The starting design was an antibody Fv set against a leucine-rich repeat domain from Pentapetalae, a group of flowering plants.

Target: MLKLRWTNLSGLVPLFLSQLTNLNFLDLSFNNLTGSITLELAKLTKLGALHLDRNKLIGTIPESFGAFIENDPDLYLSHNRLTGDIPKSLGYIKFTVIDFSRNQLTGDFSMFFWDK

Starting design: VH: QVQLQQSDAELVKPGASVKISCKASGYTSKKKYIHWAKQKPEQGLEWIGYIDLSDGDTKYNEKFKGKATLTADKSSSTAYMQLNSLTSEDSAVYFCKRYYIDHWGQGTTLTVSS VL: DIQMTQSPASLSVSVGETVTITCRASENTDGLVAWYQQKQGKSPQLLVYATIILSDGVPSRFSGSGSGTQYSLKINSLQSEDFGSYYCQHVLGYPYTFGGGTRLEIK

A model of the two together, with the target as the first chain:
């Protein structure tokens, strides 16, 4: 478990975090992180929860997050500047919790309610 | 860490059925998908379907509906694929594998001969 | 169903050369494309997933790229252990179709 909430972090989401493949919990919320969400976070397939909410993240939700299908995290991305369509790959994941609120996302949210 | 051990090669007559096993170990994920693929000599790979060892959920390639039946024994962490009404077109190596993660079984060679 | 058209079907190259193998999807695969290497008589092994992410232990001379319907696997400075067959696969949704394969032979 790694919690860096409210630590005044700035800059990009650190790439080295993708190497911590045994993490079951990652919280980087309530910071000043900028730039895009790194694609390599999809390597953290043991996560039970991922908190990136309340930062200044931009760009799209990574398509690589489709890799979470076997061990889906609770996914908190709210209160950022994320744009673009939500990747279709996420519609195949049976998430327990997702929160994409307070962003500039588009797309068909019905994918999370498909009969799978 | 995940290992997939498949049953031994099979030699069977046309019209018979066969059941190939895939024993999984080392899974720690919520879902335990076992995918199956067919590879004939000098042909590519074909996806057959998957079964989730955790709840028995299945999906099939339409091409293999009626030919293949996927089942699981959750207590032994073993997936099974039954192939029915065998013909020479079913002679192939059959692999089980994980989704997205690099764990393929060693393959099970099926030979259907008259 | 999404079809994956892989090219070339075969390629004969020398050690040290750079190789690119391509896969074209009949529909957008949302970047959910994997690449596998298969040595003769062995099971396939994952090289790349999510278009660009190298599987653990894969040498950095391998790289993936692409988006939408066009995807590539590139091998820089080919080594003798790199010969074999290569397959792409989309994993967006079922059926999870493979490309036809590329046989890479050392000249």
């Amino acid at each position: 478990m790694l919690k860096l909430r409210w630590t005044n972090l700035s800059g990009l989401v650190p790439l080295f975090l993708s190497q911590l493949t045994n993490l079951n919990f990652l919280d980087l919320s309530f910071n000043n992180l900028t730039g895009s969400i790194t694609l390599e976070l999809a390597k953290l397939t043991k996560l039970g929860a991922l908190h990136l909410d309340r930062n200044k993240l931009i760009g799209t939700i990574p398509e690589s997050f489709g890799a979470f299908i076997e061990n889906d995290p609770d996914l908190y991305l709210s209160h950022n500047r994320l744009t673009g369509d939500i990747p279709k790959s996420l519609g195949y994941i049976k998430f327990t919790v997702i929160d994409f609120s307070r962003n500039q996302l588009t797309g068909d949210f019905s994918m999370f309610f498909w009969d799978k | 860490q995940v290992q997939l051990q498949q049953s031994d090669a099979e030699l069977v007559k046309p019209g018979a059925s066969v059941k190939i096993s895939c024993k999984a170990s080392g899974y720690t994920s919520k879902k335990k998908y076992i995918h199956w693929a067919k590879q004939k000599p000098e042909q590519g790979l074909e996806w057959i379907g998957y079964i989730d060892l955790s709840d028995g959920d299945t999906k099939y390639n339409e091409k293999f509906k009626g030919k293949a039946t996927l089942t699981a024994d959750k207590s032994s962490s073993t997936a099974y694929m039954q192939l029915n009404s065998l013909t020479s077109e079913d002679s192939a190596v059959y692999f089980c594998k994980r989704y997205y993660i690099d764990h393929w079984g060693q393959g099970t060679t099926l030979t259907v001969s008259s | 169903d999404i079809q994956m058209t892989q090219s070339p079907a075969s390629l004969s190259v020398s050690v040290g050369e750079t190789v690119t193998i391509t896969c074209r999807a009949s529909e957008n695969t949302d970047g959910l494309v994997a690449w596998y290497q298969q040595k003769q008589g062995k099971s396939p092994q994952l090289l790349v997933y999510a278009t660009i992410i190298l599987s653990d232990g894969v040498p950095s001379r391998f790289s993936g790229s692409g988006s939408g319907t066009q995807y590539s696997l590139k091998i820089n400075s080919l080594q003798s252990e790199d010969f074999g067959s290569y397959y792409c696969q989309h994993v967006l949704g079922y059926p999870y179709t493979f490309g036809g394969g590329t046989r890479l032979e050392i000249k």

Binder residues carry H: (heavy chain) or L: (light chain) and are numbered sequentially along each chain; target residues have no prefix. All structures and binding effects were computed, and none was measured.

The heavy chain sat over the target loop around Glu70. H:Arg98 formed a salt bridge with Glu70, H:Lys30 and H:Lys31 paired with Asp72, and H:Tyr33 and H:Tyr99 rested against Ile69. The light chain covered helical segments, with CDR-L2 at Leu39, Lys43 and Ser64, CDR-L1 near Glu63 and Gly66, and CDR-L3 at Lys88, Ser89 and Tyr92. This design was the first reference, the running best from which each candidate was made and against which it was judged.

## Candidate 1

H:Tyr33Pro replaced a CDR-H1 ring that lay against Ile69 and Glu70. The calculation strongly disfavored it, and no reliable pose emerged. Proline offers less surface and constrains the backbone, either of which may have unsettled the loop.

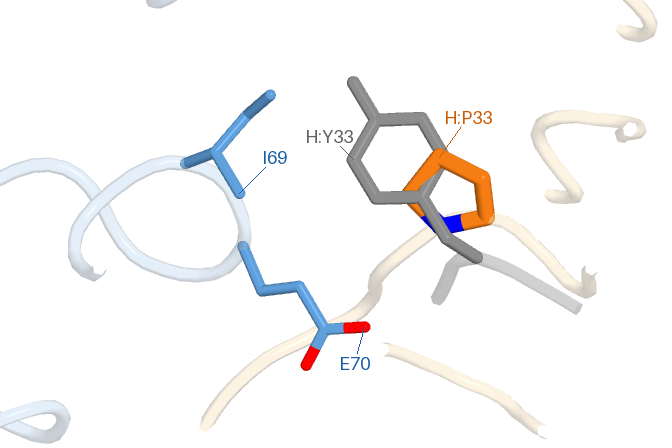
H:Tyr33Pro overlaid on the reference pose near Ile69 and Glu70, with the old side chain gray, the new one orange and target residues blue. Dashes in these pictures mark polar contacts in a single prediction; some don't hold up in repeat predictions, and the text doesn't count them.

## Candidate 2

L:Leu92Glu put an acid in CDR-L3, where leucine had contacted Lys88, Ser89 and Tyr92. It was predicted to diminish binding, and its placement was uncertain. Despite the nearby lysine, this patch probably suited a nonpolar group better than a carboxylate, which is costly to strip of water.

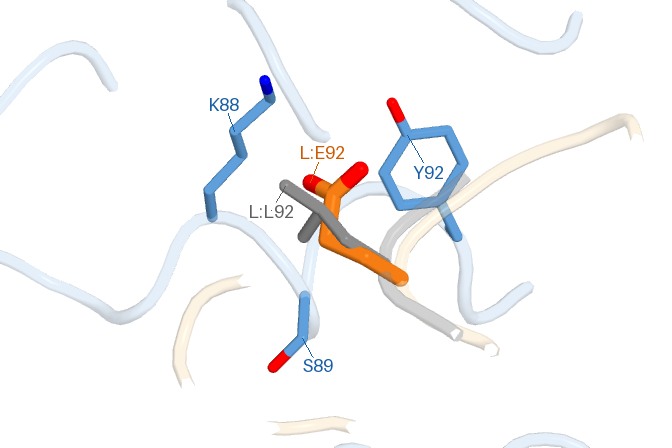
L:Leu92Glu beside Lys88, Ser89 and Tyr92.

## Candidate 3

L:Ile53Asn altered a CDR-L2 residue that leaned on Lys43. The candidate underperformed in silico and could not be placed with confidence. Lysine has a long hydrocarbon stem, which a short polar amide would probably cover poorly.

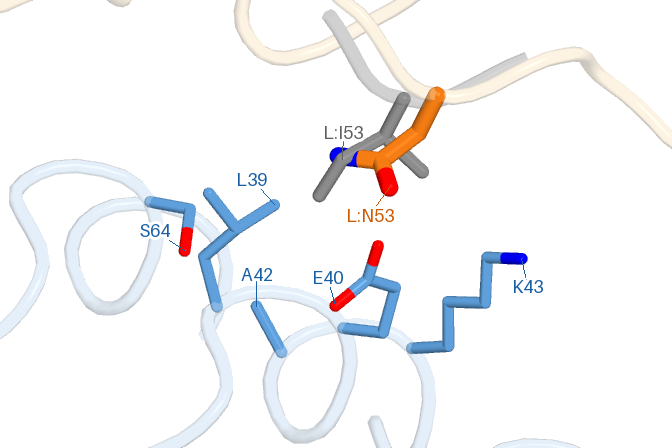
L:Ile53Asn with Leu39, Glu40, Ala42 and Lys43.

## Candidate 4

L:Ile53Leu exchanged the same Lys43 contact residue for its isomer. This was predicted to be advantageous, and the candidate became the reference. Leucine kept Lys43 and also reached Glu40. Branching one carbon farther from the backbone probably fitted the helix surface better while preserving nonpolar character.

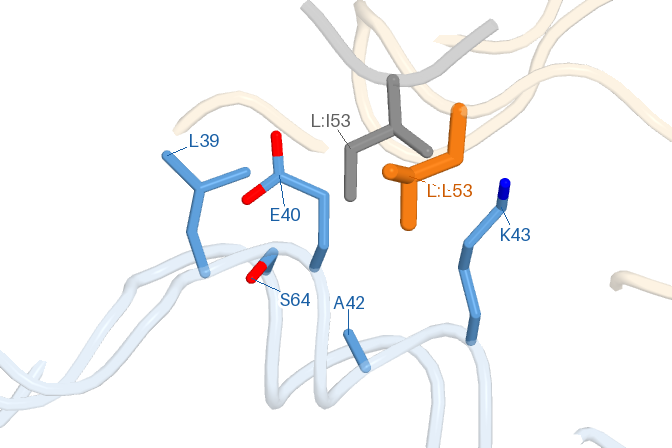
L:Ile53Leu with Leu39, Glu40, Ala42 and Lys43.

## Candidate 5

H:Tyr33Met + L:Asp30Arg + L:Gly31Ser + L:Leu53Ile changed both chains. H:Tyr33 had contacted Ile69 and Glu70, and L:Leu53 had contacted Glu40 and Lys43. L:Asp30 had hydrogen-bonded to the backbone of Lys88 and Ser89 while lying close to the like-charged Glu63, which L:Gly31 grazed.

The combination was predicted to bind more weakly. L:Arg30 gained a salt bridge with Glu63, but lost the backbone bonds and approached the positive Lys88. H:Met33 only brushed Glu70, L:Ser31 had no consistent partner, and L:Ile53 gave up Glu40. The new bridge apparently could not offset these changes, though their separate costs were unknown.

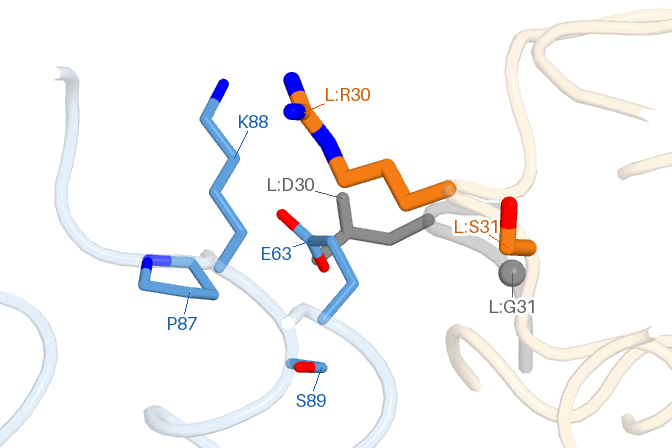
L:Asp30Arg and L:Gly31Ser near Glu63, Pro87, Lys88 and Ser89.

## Candidate 6

L:Asp30Asn + L:Leu32Arg + L:Ala50Tyr + L:Leu92Ile spanned all the light-chain CDRs. L:Asp30 had bonded to the Lys88 and Ser89 backbone, L:Leu32 had touched Gly66 and Ser89, L:Ala50 had faced Ser64, and L:Leu92 had met Lys88, Ser89 and Tyr92. The set was predicted to be severely damaging, and no dependable pose was found. Crowding by arginine and tyrosine was a plausible cause, but neither was tested alone.

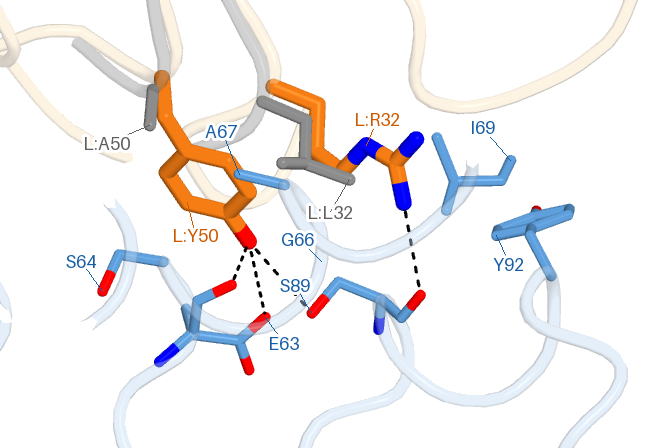
L:Ala50Tyr and L:Leu32Arg near Ser64, Gly66, Ala67 and Ser89.

## Candidate 7

L:Leu53Glu introduced a negative charge where leucine lay against Glu40 and Lys43. Predicted binding was sharply diminished, with no settled pose. Any attraction to Lys43 was probably outweighed by lost nonpolar contact and repulsion from Glu40.

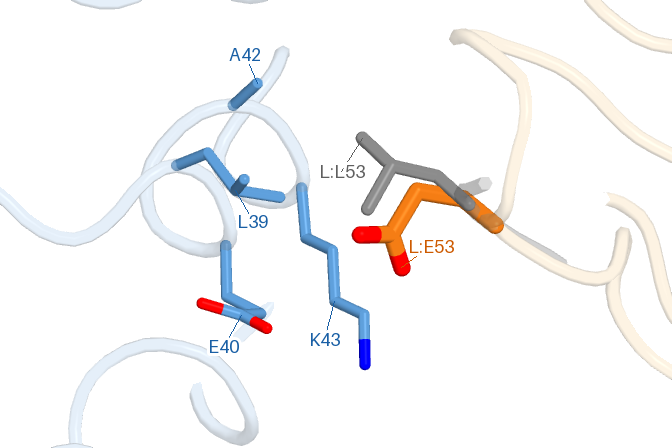
L:Leu53Glu with Leu39, Glu40, Ala42 and Lys43.

## Candidate 8

L:Tyr96Phe removed a hydroxyl from a CDR-L3 residue with no persistent target contact. It was predicted to be tolerated, and the reference stood. Phenylalanine also stayed clear of the target, so the hydroxyl probably contributed little.

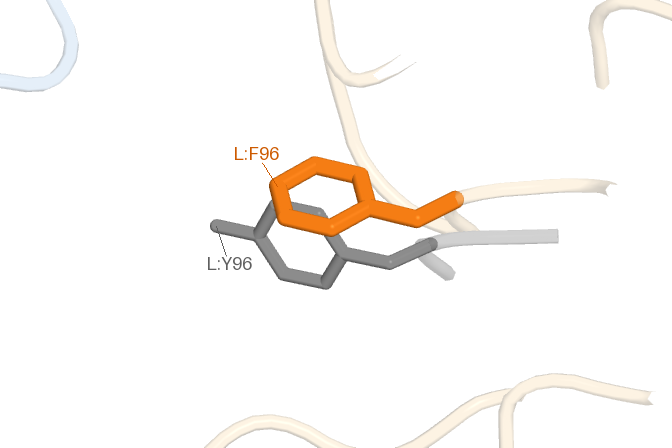
L:Tyr96Phe, with no target residue close enough to be drawn.

## Candidate 9

In H:Asp55Trp + H:Ile101Arg + L:Leu53Lys + L:Leu54Gln, the main contact at stake was that of L:Leu53 with Glu40 and Lys43. H:Asp55 had no regular partner, H:Ile101 skimmed Thr45 and Glu70, and L:Leu54 skimmed Lys43. The candidate underperformed by a wide margin in silico, leaving its pose unresolved. A lysine facing Lys43 would fit the earlier trouble with polar residues at L:53, although the other mutations may have contributed.

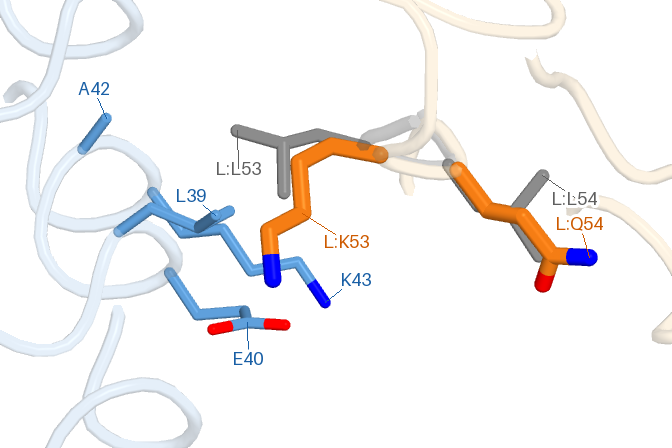
L:Leu53Lys and L:Leu54Gln overlaid on the reference pose near Leu39, Glu40, Ala42 and Lys43.

## Candidate 10

H:Lys59Arg + H:Arg98Tyr + L:Leu54Pro + L:Leu92Tyr replaced the arginine bridged to Glu70 and the leucine against Lys88, Ser89 and Tyr92. H:Lys59 and L:Leu54 had only fleeting contact with Lys116 and Lys43, respectively. The calculation heavily disfavored the set and gave no trustworthy pose. Losing the Glu70 bridge was a likely cost, inseparable here from the added proline and the bulkier L:92.

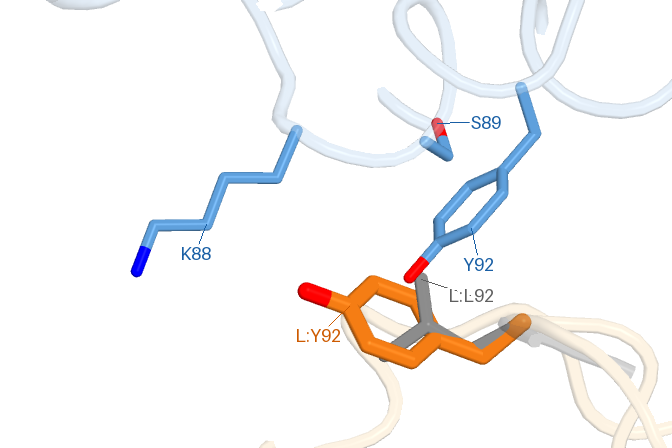
L:Leu92Tyr beside Lys88, Ser89 and Tyr92.

## Candidate 11

H:Tyr99Phe trimmed a CDR-H3 ring that contacted Ile69 and Glu70. Predicted binding was essentially unchanged, so the mutation was not retained. Phenylalanine kept both partners and its backbone bonded to Glu70, while H:Lys30 lost backbone hydrogen bonds to Glu70 and Asn71. The hydroxyl appeared dispensable.

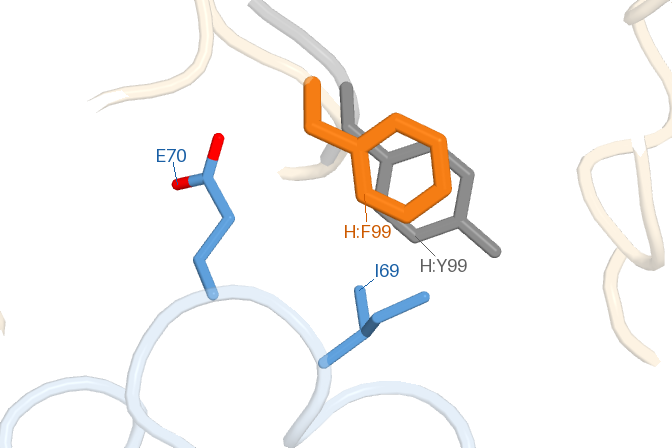
H:Tyr99Phe beside Ile69 and Glu70.

## Candidate 12

H:Lys31Arg changed a CDR-H1 residue that bridged to Asp72, touched Glu70 and Lys94, and bonded backbone to backbone with Glu70. The calculation was indifferent, and the reference stayed. Arginine preserved these contacts but brought its charge close to Lys94. H:Asp52 and H:Asp55 gained salt bridges with that lysine, while other CDR-H1 contacts slipped, so gains and losses may have cancelled.

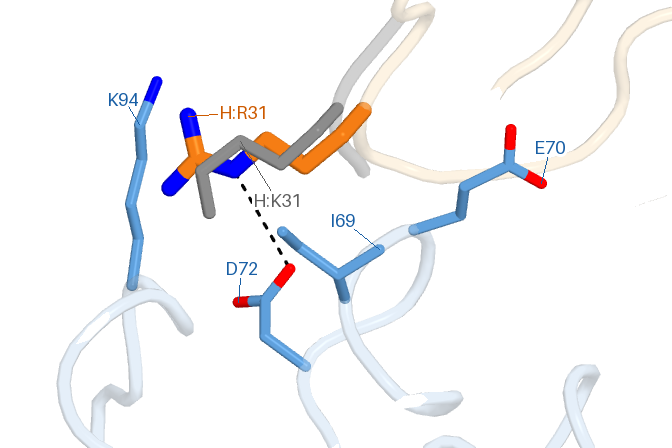
H:Lys31Arg with Ile69, Glu70, Asp72 and Lys94.

## Candidate 13

H:Tyr99Arg replaced the ring against Ile69 and Glu70 with a flexible, positive side chain. It was predicted to boost binding greatly and became the reference.

Arginine stayed against Glu70 and hydrogen-bonded to Asn71 and the Thr45 backbone, with no salt bridge of its own. The heavy chain also resettled: H:His35 bonded to Glu70 and H:Tyr50 to Lys94, while H:Ser29 and H:Lys30 lost contacts with the Glu70 loop. The gain probably reflected both the new hydrogen bonds and a seating that the ring had hindered.

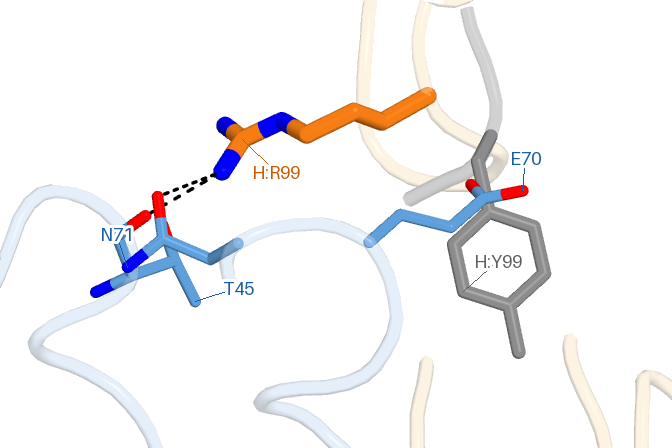
H:Tyr99Arg near Thr45, Glu70 and Asn71, with the previous binder overlaid on the new pose.

## Candidate 14

H:Lys31Glu + H:His35Lys + H:Tyr100Leu + L:Leu53Val altered residues that were all engaged. H:Lys31 had bridged to Asp72 and bonded to the Lys94 backbone, and H:His35 had bonded to Glu70. H:Tyr100 had met Ile69 and Glu70, and L:Leu53 now lay against Ala42 and Lys43. The candidate was predicted to bind far more weakly, and its position was indeterminate. An acid facing Asp72 and a shorter side chain at L:53 were plausible liabilities, neither isolated.

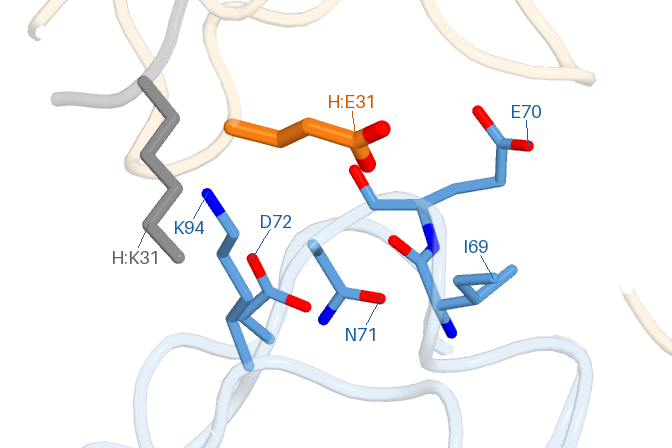
H:Lys31Glu with Glu70, Asn71, Asp72 and Lys94.

## Candidate 15

H:Lys31His + H:Arg99Leu + L:Gly31Ser + L:Leu54Ser removed the lysine bridged to Asp72 and the arginine bonded to Thr45 and Asn71. L:Gly31 had grazed Glu63, and L:Leu54 had no lasting contact. The candidate outperformed the reference in silico and replaced it.

H:Leu99 lay against Glu70 and bonded to it through the backbone, while both serines made only marginal contact. H:His31 and H:Tyr33 met Lys94, which gained salt bridges with H:Asp52 and H:Asp55. The bonds from H:His35 and H:Tyr50 disappeared. Less positive charge near Lys94 may have helped, but no single mutation could be credited. Arginine at H:99 was evidently not essential in this setting.

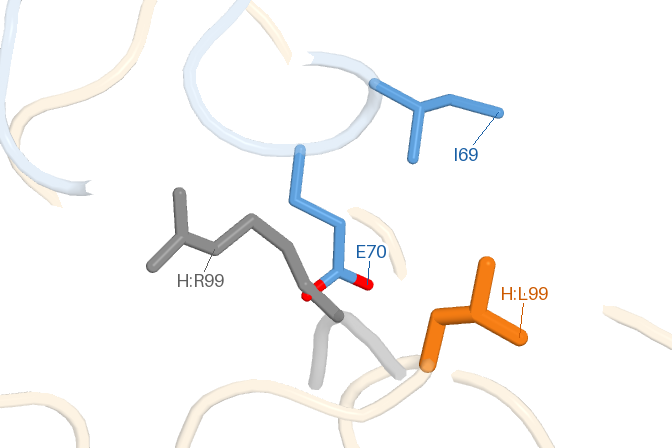
H:Arg99Leu near Ile69 and Glu70, with the previous binder overlaid on the new pose.

## Candidate 16

H:Tyr33Ile replaced the ring that now rested on Lys94. The calculation disfavored it. Isoleucine made no sustained target contact, and H:Tyr100 lost its bond to the Ala67 backbone, although CDR-H3 gained contact with Ile69 and Glu70. As with the proline and methionine variants, the missing reach and flat surface of tyrosine were a plausible explanation.

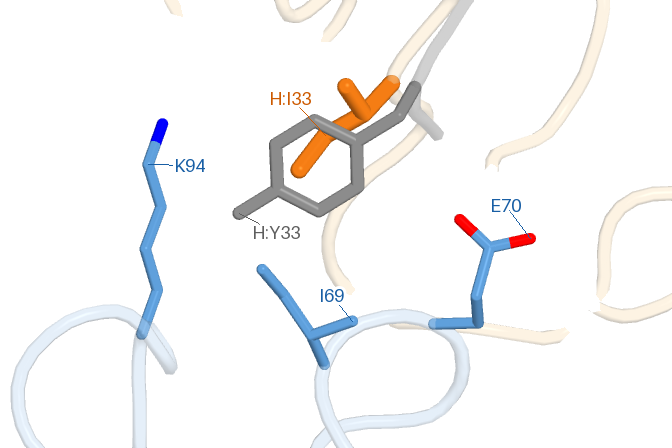
H:Tyr33Ile with Ile69, Glu70 and Lys94.

## What the target asked of a binder

The best design was candidate 15, which carried H:Lys31His + H:Tyr99Leu + L:Gly31Ser + L:Ile53Leu + L:Leu54Ser. It had a confidently modelled interface and was predicted to bind far more tightly than the start.

Final design: VH: QVQLQQSDAELVKPGASVKISCKASGYTSKHKYIHWAKQKPEQGLEWIGYIDLSDGDTKYNEKFKGKATLTADKSSSTAYMQLNSLTSEDSAVYFCKRLYIDHWGQGTTLTVSS VL: DIQMTQSPASLSVSVGETVTITCRASENTDSLVAWYQQKQGKSPQLLVYATILSSDGVPSRFSGSGSGTQYSLKINSLQSEDFGSYYCQHVLGYPYTFGGGTRLEIK

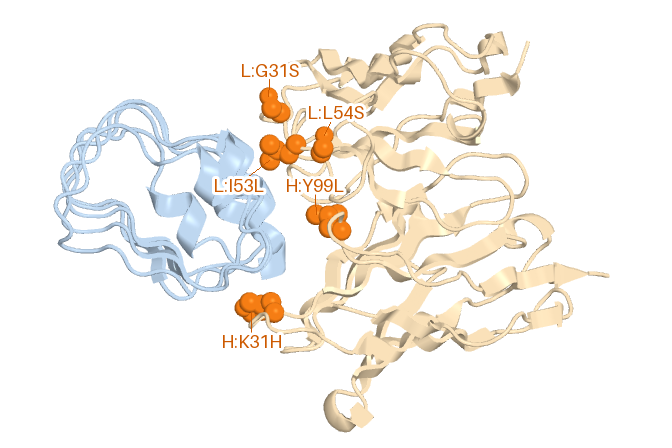
The final complex, with the target pale blue, the binder pale orange and side chains that differ from the start as orange spheres.

The predictions favored a heavy chain organized around Glu70 and Lys94. Glu70 was held by a salt bridge from H:Arg98 and by contacts from H:Leu99 and H:Ile101. At H:99, arginine was far preferable to tyrosine, and leucine served in the final combination, suggesting a non-aromatic side chain. Lys94 was surrounded by the acids H:Asp52, H:Asp55 and H:Asp57, with the rings of H:His31 and H:Tyr33 alongside, though these contacts were not all tested individually.

On the light chain, the calculation favored nonpolar contact even beside charged residues. Leucine was the best residue tried at L:53, against Glu40, Ala42 and Lys43, and was preferred to glutamate at L:92, near Ser89.

The predictions argued against polar or charged residues at L:53, an acid at L:92, and loss of the tyrosine at H:33. Less certainly, since the evidence came from combinations, they discouraged removing H:Arg98 or adding bulk at L:32 and L:50, opposite Ser64 and Gly66.